Fitting a minibinder to a sea anemone TRIM3-like protein

A phenylalanine, large, flat and oily, sits on a short strand of the tripartite motif-containing protein 3-like from Actinia tenebrosa. That protein, or possibly just one domain of it, was the target for a 69-residue minibinder.

The target sequence: MAALKSLKDITDTFEEQLTCSLCLDVFTQPKTLSCLHSYCTRCIAQWYHTSGNQGGNRMDCPTCKTTIVVPDGDPSKLPSSFYLDSLLDLLHGMKSQANQPVLPHCVSCEQPRVLVAFCQQCNGLICEDCFNAHKT

The starting binder: NIAKIILKILQEQDEENVSYIFYQFFKRAGNPGILEIIFELKDYMEKEGITSKRFRFFVDFIKEIEKRQ

Predicted complex (target, then binder):
């Protein structure tokens, strides 16, 4: 059975991929450890402090137990992930539009369409009807 | 591999939703982090031999963006 999925279904799927395993919510200011596991800044800071390593420059990853260097004993100095920050921005943009099911506009006919091609003349994305008209 | 996860999500969506999701990426292509993800999606689609019609248009468009960098 094929069912049309809503924008909410799409954003829910992205949220599942952007969930912190410590707080079980969507990442807030995520940090990525050298083992490539990621957590909210607040969550990894709490983990660092509850593990008895306050003032130390090391901790274990909550997931894989790899020993992680904590710069200056300050978990807020752990590196951020460009990909996670960008995906979170994308997610927030999609959620702000979730109650407005809006197709993007074809640059040629200026109507809301499913976009299927790039047209160099129009310098933008166009629908199938305009693509066929331009490429004949 | 965030690009692989995104592509897996896209392969489960219909054409209208795929078009919408790619539009959201392209709308933000001025963001260097988003642009990098867009290029990785193209590279992964080509590496995996994904040539179905609902994805070929996006590969072509991303190649055009690459030329302008």

The phenylalanine is the target's Phe118, and the site around it spans strands, loops and helices. All structures and binding effects here are model predictions, and experiments might tell a different story. In each trial, a script mutated the incumbent, the best binder so far. The first incumbent was the starting design, which had no reliable placement on the target.

Trial 1 combined I6F in the binder's first helix with F26Y in its second, and was predicted to leave binding about the same. Neither the new ring nor the added hydroxyl gave the binder a definite position, so both were dropped.

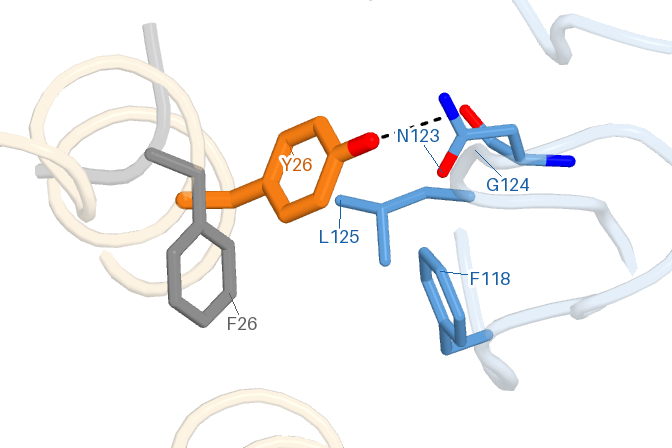
F26Y near the target's Phe118, Asn123, Gly124 and Leu125, with the old side chain gray, the new one orange and target residues blue, as in all close-ups. The close-ups each come from a single predicted structure, whose polar contacts are dashed; the description keeps to bonds found in a majority of the models.

Trial 2 paired Q24L in the second helix with G33H in the third, and was predicted to boost binding greatly. The binder now docked. Leu24 lay against the target's Leu90, Gly93 and Met94, a greasy helical surface that plausibly suits leucine better than polar glutamine. His33 put a ring against the target's Phe82 and Tyr83, where glycine had no side chain to offer. Both mutations entered the incumbent.

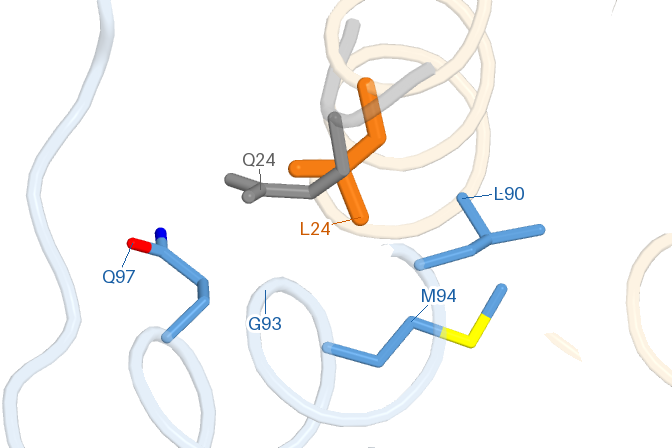
Q24L with the target's Leu90, Gly93, Met94 and Gln97.

In trial 3, Y20I, F26Y and K53R together were expected to enhance affinity. On the second helix, Tyr20 had touched the target's Gln97 and Pro104. Ile20 kept Gln97 and reached Leu7, Val102 and Leu103, suggesting that a compact, branched side chain fits this hydrophobic cluster. Tyr26 met the target's Phe118 and Leu125 just as phenylalanine had, while the loop residue Arg53 gave up lysine's salt bridge to the target's Glu128. All three were carried forward.

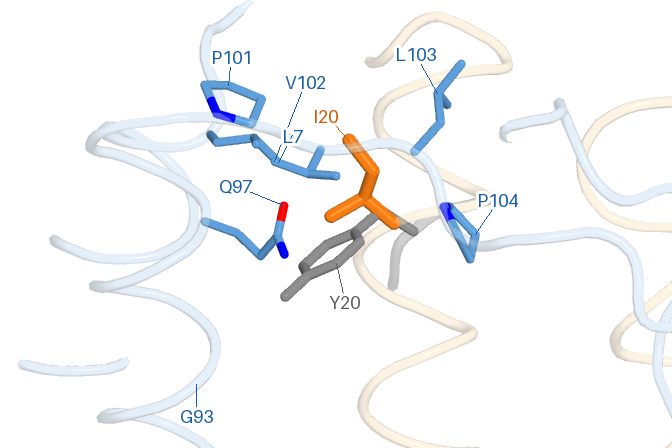
Y20I among the target's Leu7, Gln97, Val102, Leu103 and Pro104.

Trial 4 tried N17D in the second helix and F61M in the fourth, a pair predicted to diminish binding. Asp17 still touched the target's Leu7, and Met61 kept Phe118 while adding Leu125. The cost may have come elsewhere, as the binder's Ile20 slipped off the target's Val102 and its Phe25 off Met94. The incumbent stayed.

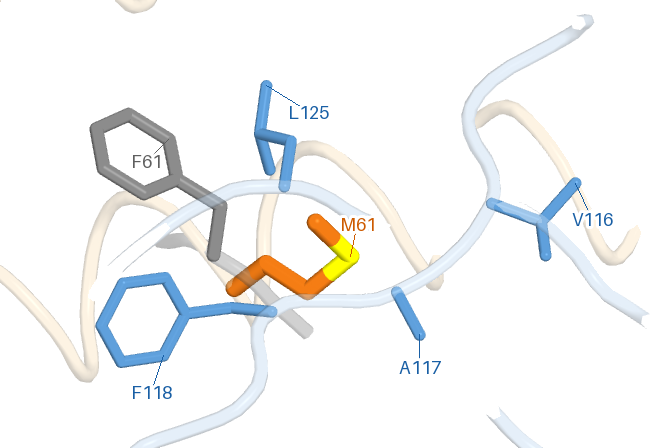
F61M beside the target's Phe118 and Leu125.

Trial 5 made E16N, R28Q and E64Q, and was expected to reduce affinity sharply. Asn16 stayed against the target's Leu103. Gln28, on the second helix, kept Leu90 but lacked the charge for arginine's salt bridge to the target's Asp89, a likely cost. On the fourth helix, Gln64 lost glutamate's hydrogen bond to the target's Gln120, and the binder's Arg68 let go of Asn123. The set was rejected.

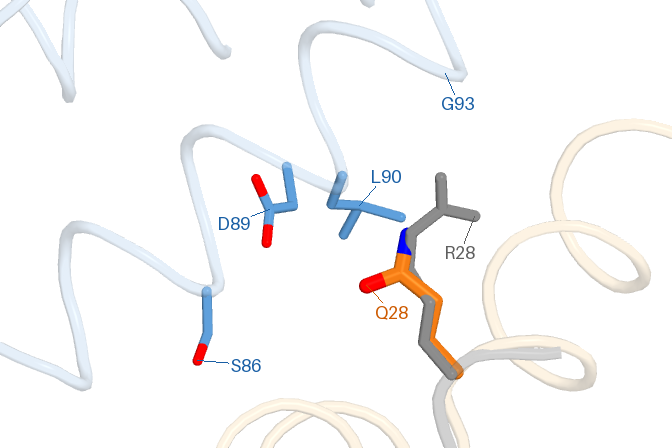
R28Q near the target's Asp89 and Leu90.

For trial 6, the mutations were I6V, D14E, E16L and F57R, and they were predicted to diminish binding severely. The binder no longer docked reliably. Its Ile6, Asp14 and Glu16 had touched the target's Phe14, Leu4 and Leu103, respectively, and Phe57 on the fourth helix had covered Leu115, Val116, Ala117 and Leu125. A long, charged arginine seems ill suited to that nonpolar patch, though any of the four could have contributed. None was kept.

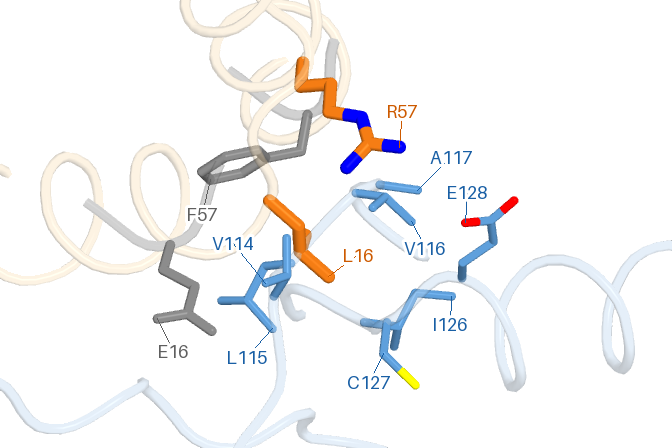
F57R and E16L, laid onto the earlier design's pose, with the target's Val114, Leu115, Val116 and Ala117.

D14V, E15Y, Y26R and R56P made up trial 7, which was expected to reduce affinity steeply. Val14 still touched the target's Leu4, and Tyr15 added Val116 to its contact with Val114. Arg26, however, kept Leu125 but lost Phe118, perhaps for want of an aromatic ring. Position 56 had no lasting contact either way, but proline could have strained the fourth helix. The incumbent held.

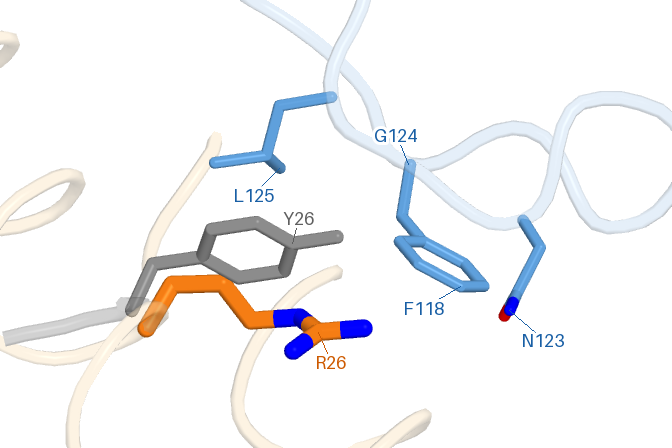
Y26R beside the target's Phe118 and Leu125.

Trial 8 introduced F25W and E64H, and the pair was predicted to diminish binding substantially. On the second helix, Phe25 had spanned the target's Leu90 and Met94, whereas the bulkier tryptophan met only Leu90. His64 stayed on the target's Phe118 but lost Gln120, and the binder's Arg68 again lost its hydrogen bond to Asn123. Both rings may have fitted their surroundings poorly, and both were discarded.

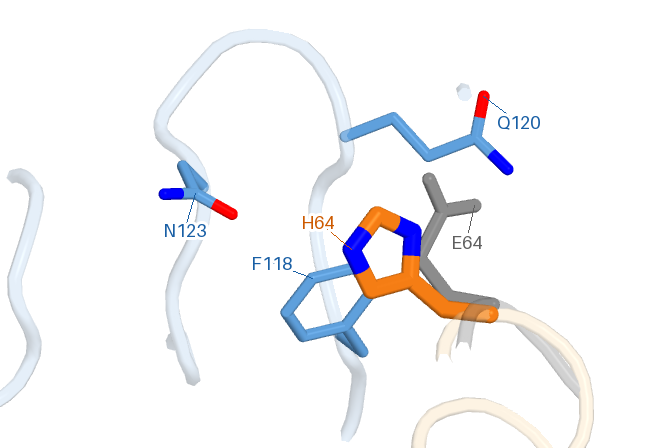
E64H with the target's Phe118, Gln120 and Asn123.

With I9M, Y26L, N31Y and F57W, trial 9 was expected to reduce affinity drastically. No dependable pose remained. The binder's Ile9 had rested on the target's Ile10 and Thr13, Tyr26 on Phe118 and Leu125, and the loop residue Asn31 had hydrogen-bonded to Ser86. Tryptophan at 57 might have crowded the target's strand, but the causes could not be separated. The incumbent was unchanged.

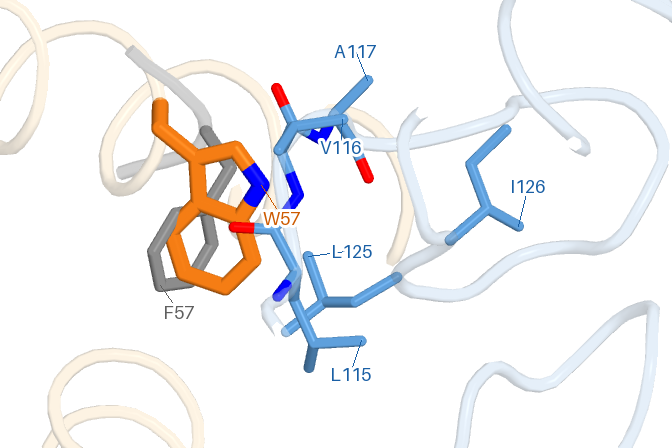
F57W, laid onto the earlier design's pose, with the target's Leu115, Val116, Ala117 and Leu125.

Trial 10 brought I2H, D14P, E16R and L24M, with a large predicted drop in binding. Again the binder found no settled position. Ile2, on the first helix, had leaned on the target's Phe14 and Gln17, and Leu24 on Gly93 and Met94. A more polar histidine and a more flexible methionine may have loosened those contacts, alongside a stiffened loop at 14 and a reversed charge at 16. All four were dropped.

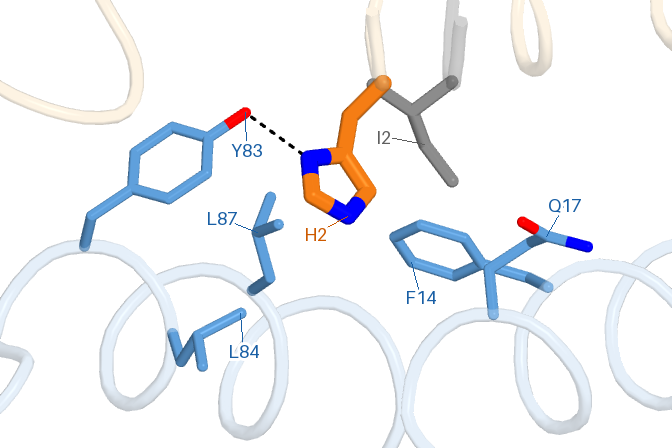
I2H near the target's Phe14, Gln17 and Leu87.

In trial 11, E16K and H33G were predicted to diminish binding markedly. Lys16 kept the contact with the target's Leu103, despite its opposite charge. Gly33 only grazed the target's Phe82, Tyr83 and Ser86, and new contacts from the binder's Pro32, Glu36 and Ile37 apparently did not compensate. This hinted that the histidine mattered, though the lysine could share the blame. The incumbent remained.

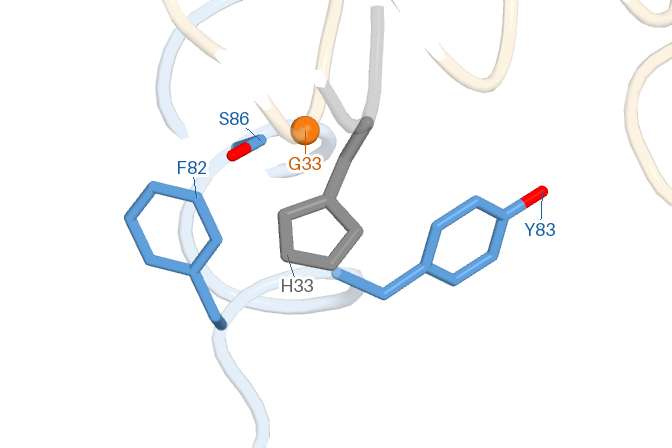
H33G with the target's Phe82, Tyr83 and Ser86.

Trial 12 joined I2G to N17R and was expected to reduce affinity heavily. Glycine lost isoleucine's hold on the target's Phe14 and Gln17, and it also tends to fray helices. Arg17 still touched the target's Leu7, but the binder's Ile20, Tyr23 and Phe25 lost Val102, Leu125 and Met94, respectively, suggesting that the second helix had shifted. Neither mutation was retained.

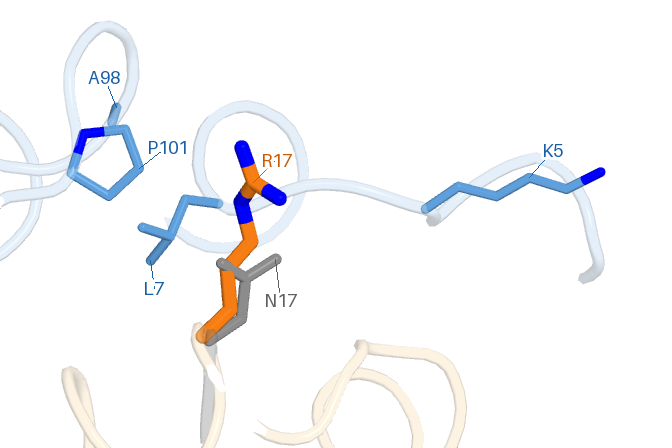
N17R near the target's Lys5 and Leu7.

Trial 13, with I6M, I20F and R56G, was predicted to diminish binding. Met6 added the target's Met94 to its contact with Phe14, and position 56 still had no lasting partner. Phe20 retained only the target's Gln97, losing Leu7, Val102 and Leu103. Like the original tyrosine, it seemed the wrong shape for the cluster that isoleucine reached. The incumbent stood.

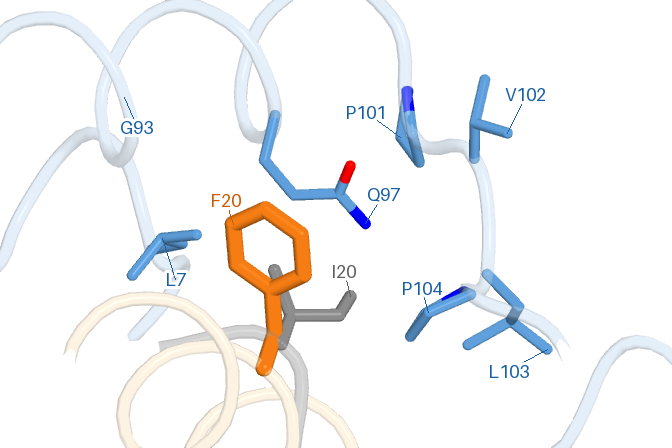
I20F among the target's Leu7, Gln97, Val102 and Leu103.

Trial 14 combined I9V in the first helix with F57A, E64S and K67R in the fourth, and was predicted to boost binding. Val9 kept the target's Ile10 and Thr13. Ala57 gave up Leu115 and Leu125 but stayed on Val116 and Ala117, and its backbone now hydrogen-bonded to that of Val116. The binder's Asp60 also reached Phe118, so smaller side chains may have let the helix approach more closely. Ser64 kept Phe118 without bonding to Gln120, which Arg67 only brushed, suggesting that bond was dispensable. All four joined the incumbent.

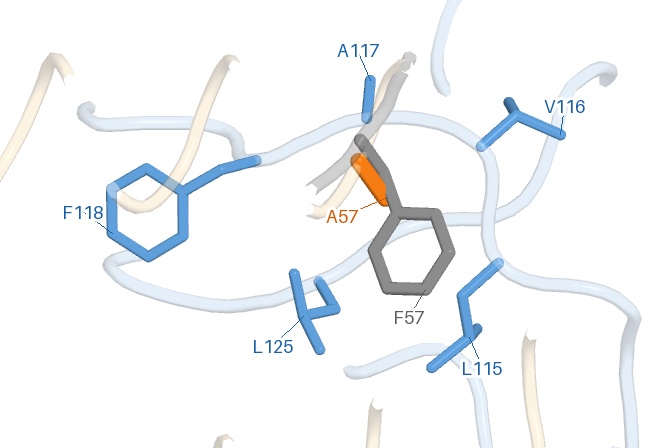
F57A against the target's Leu115, Val116, Ala117, Phe118 and Leu125.

D14P, N17D and R54M, tested in trial 15, were expected to reduce affinity strongly. In the binder's loops, Pro14 gained the target's Ser6 and Met54 gained Val116. But Asn17 had hydrogen-bonded to the backbone of the target's Lys5, and Asp17 bonded to Ser6 instead. The binder's Gln13 also lost its bond to the Ser6 backbone. The new contacts apparently did not repay these losses, and the set was discarded.

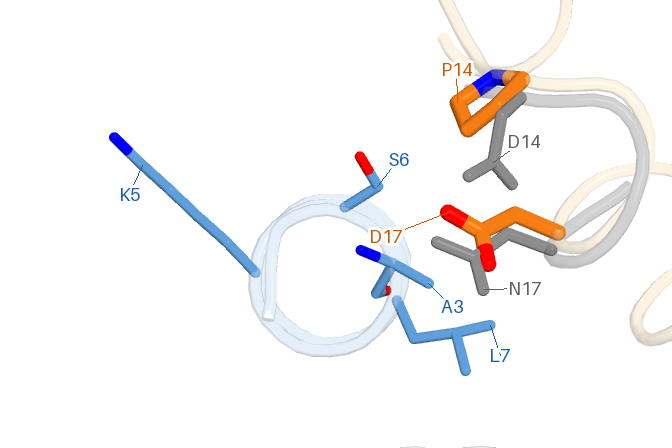
N17D and D14P with the target's Ala3, Lys5, Ser6 and Leu7.

Trial 16 put I6F alongside D14P and N17D, and was predicted to diminish binding. Phe6 extended beyond the target's Phe14 to Ile10, Leu90 and Met94, and Pro14 again touched Ser6. Asp17 lost both the Lys5 backbone bond and Leu7, and Gln13 again lost its backbone bond. Any benefit from the larger ring seemed outweighed, so the incumbent stayed.

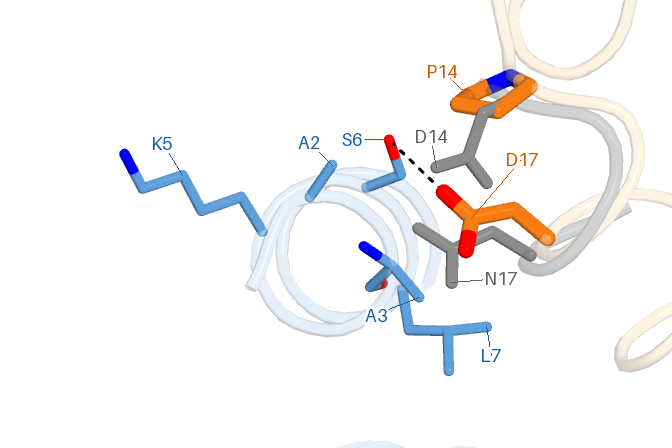
N17D and D14P near the target's Ala2, Ala3, Lys5, Ser6 and Leu7.

In trial 17, N17D with I37L was expected to reduce affinity. Leu37, on the third helix, made only glancing contact with the target's Leu87 and Leu90, much as isoleucine had with Leu87. Asp17 again traded the target's Lys5 and Leu7 for Ala3 and Ser6, while the binder's Gln13 and Ser19 lost bonds to the target's backbone. Asparagine's amide can donate a hydrogen bond and aspartate's carboxylate cannot, which may explain the rearrangement. The pair was rejected.

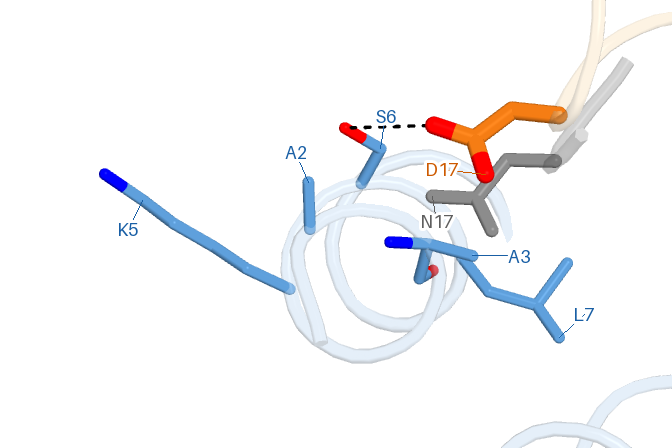
N17D with the target's Ala3, Lys5, Ser6 and Leu7.

The best design overall came from trial 14 and carried I9V, Y20I, Q24L, F26Y, G33H, K53R, F57A, E64S and K67R. It docked with confidence and was predicted to bind far better than the start.

Its sequence: NIAKIILKVLQEQDEENVSIIFYLFYKRAGNPHILEIIFELKDYMEKEGITSRRFRAFVDFIKSIERRQ

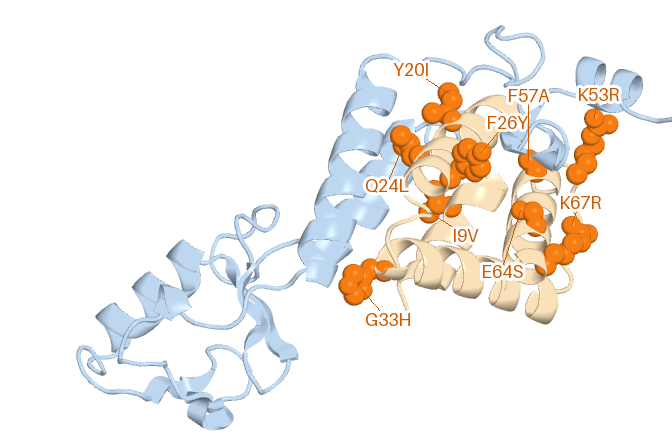
The whole final complex, with the target pale blue, the binder pale orange and side chains that differ from the start as orange spheres.

Since mutations always came in groups, preferences at single positions are inferences. The predictions favored a hydrophobic second helix, with branched Ile20 in the target's Leu7, Val102 and Leu103 cluster, and Leu24 and Phe25 over its Leu90 to Met94 surface. On the flanks, they favored the binder's Ile2 and Ile6 against the target's Phe14, and His33 against Tyr83. Around the target's Phe118, they favored rings at binder positions 26 and 61, with small side chains at 57 and 64.

Polar contacts completed the favored interface: the binder's Gln13, Asn17 and Ser19 to the target's backbone, Arg28 to Asp89, Asn31 to Ser86, Arg68 to Asn123, and Arg53, in the final pose, to Glu128. The predictions argued against a ring at binder position 20, a charge at 17, loss of the charge at 28, glycine at 2 or 33, and tryptophan at 25. Arginine at 26, and arginine or tryptophan at 57, also appeared only in designs predicted to bind much more weakly.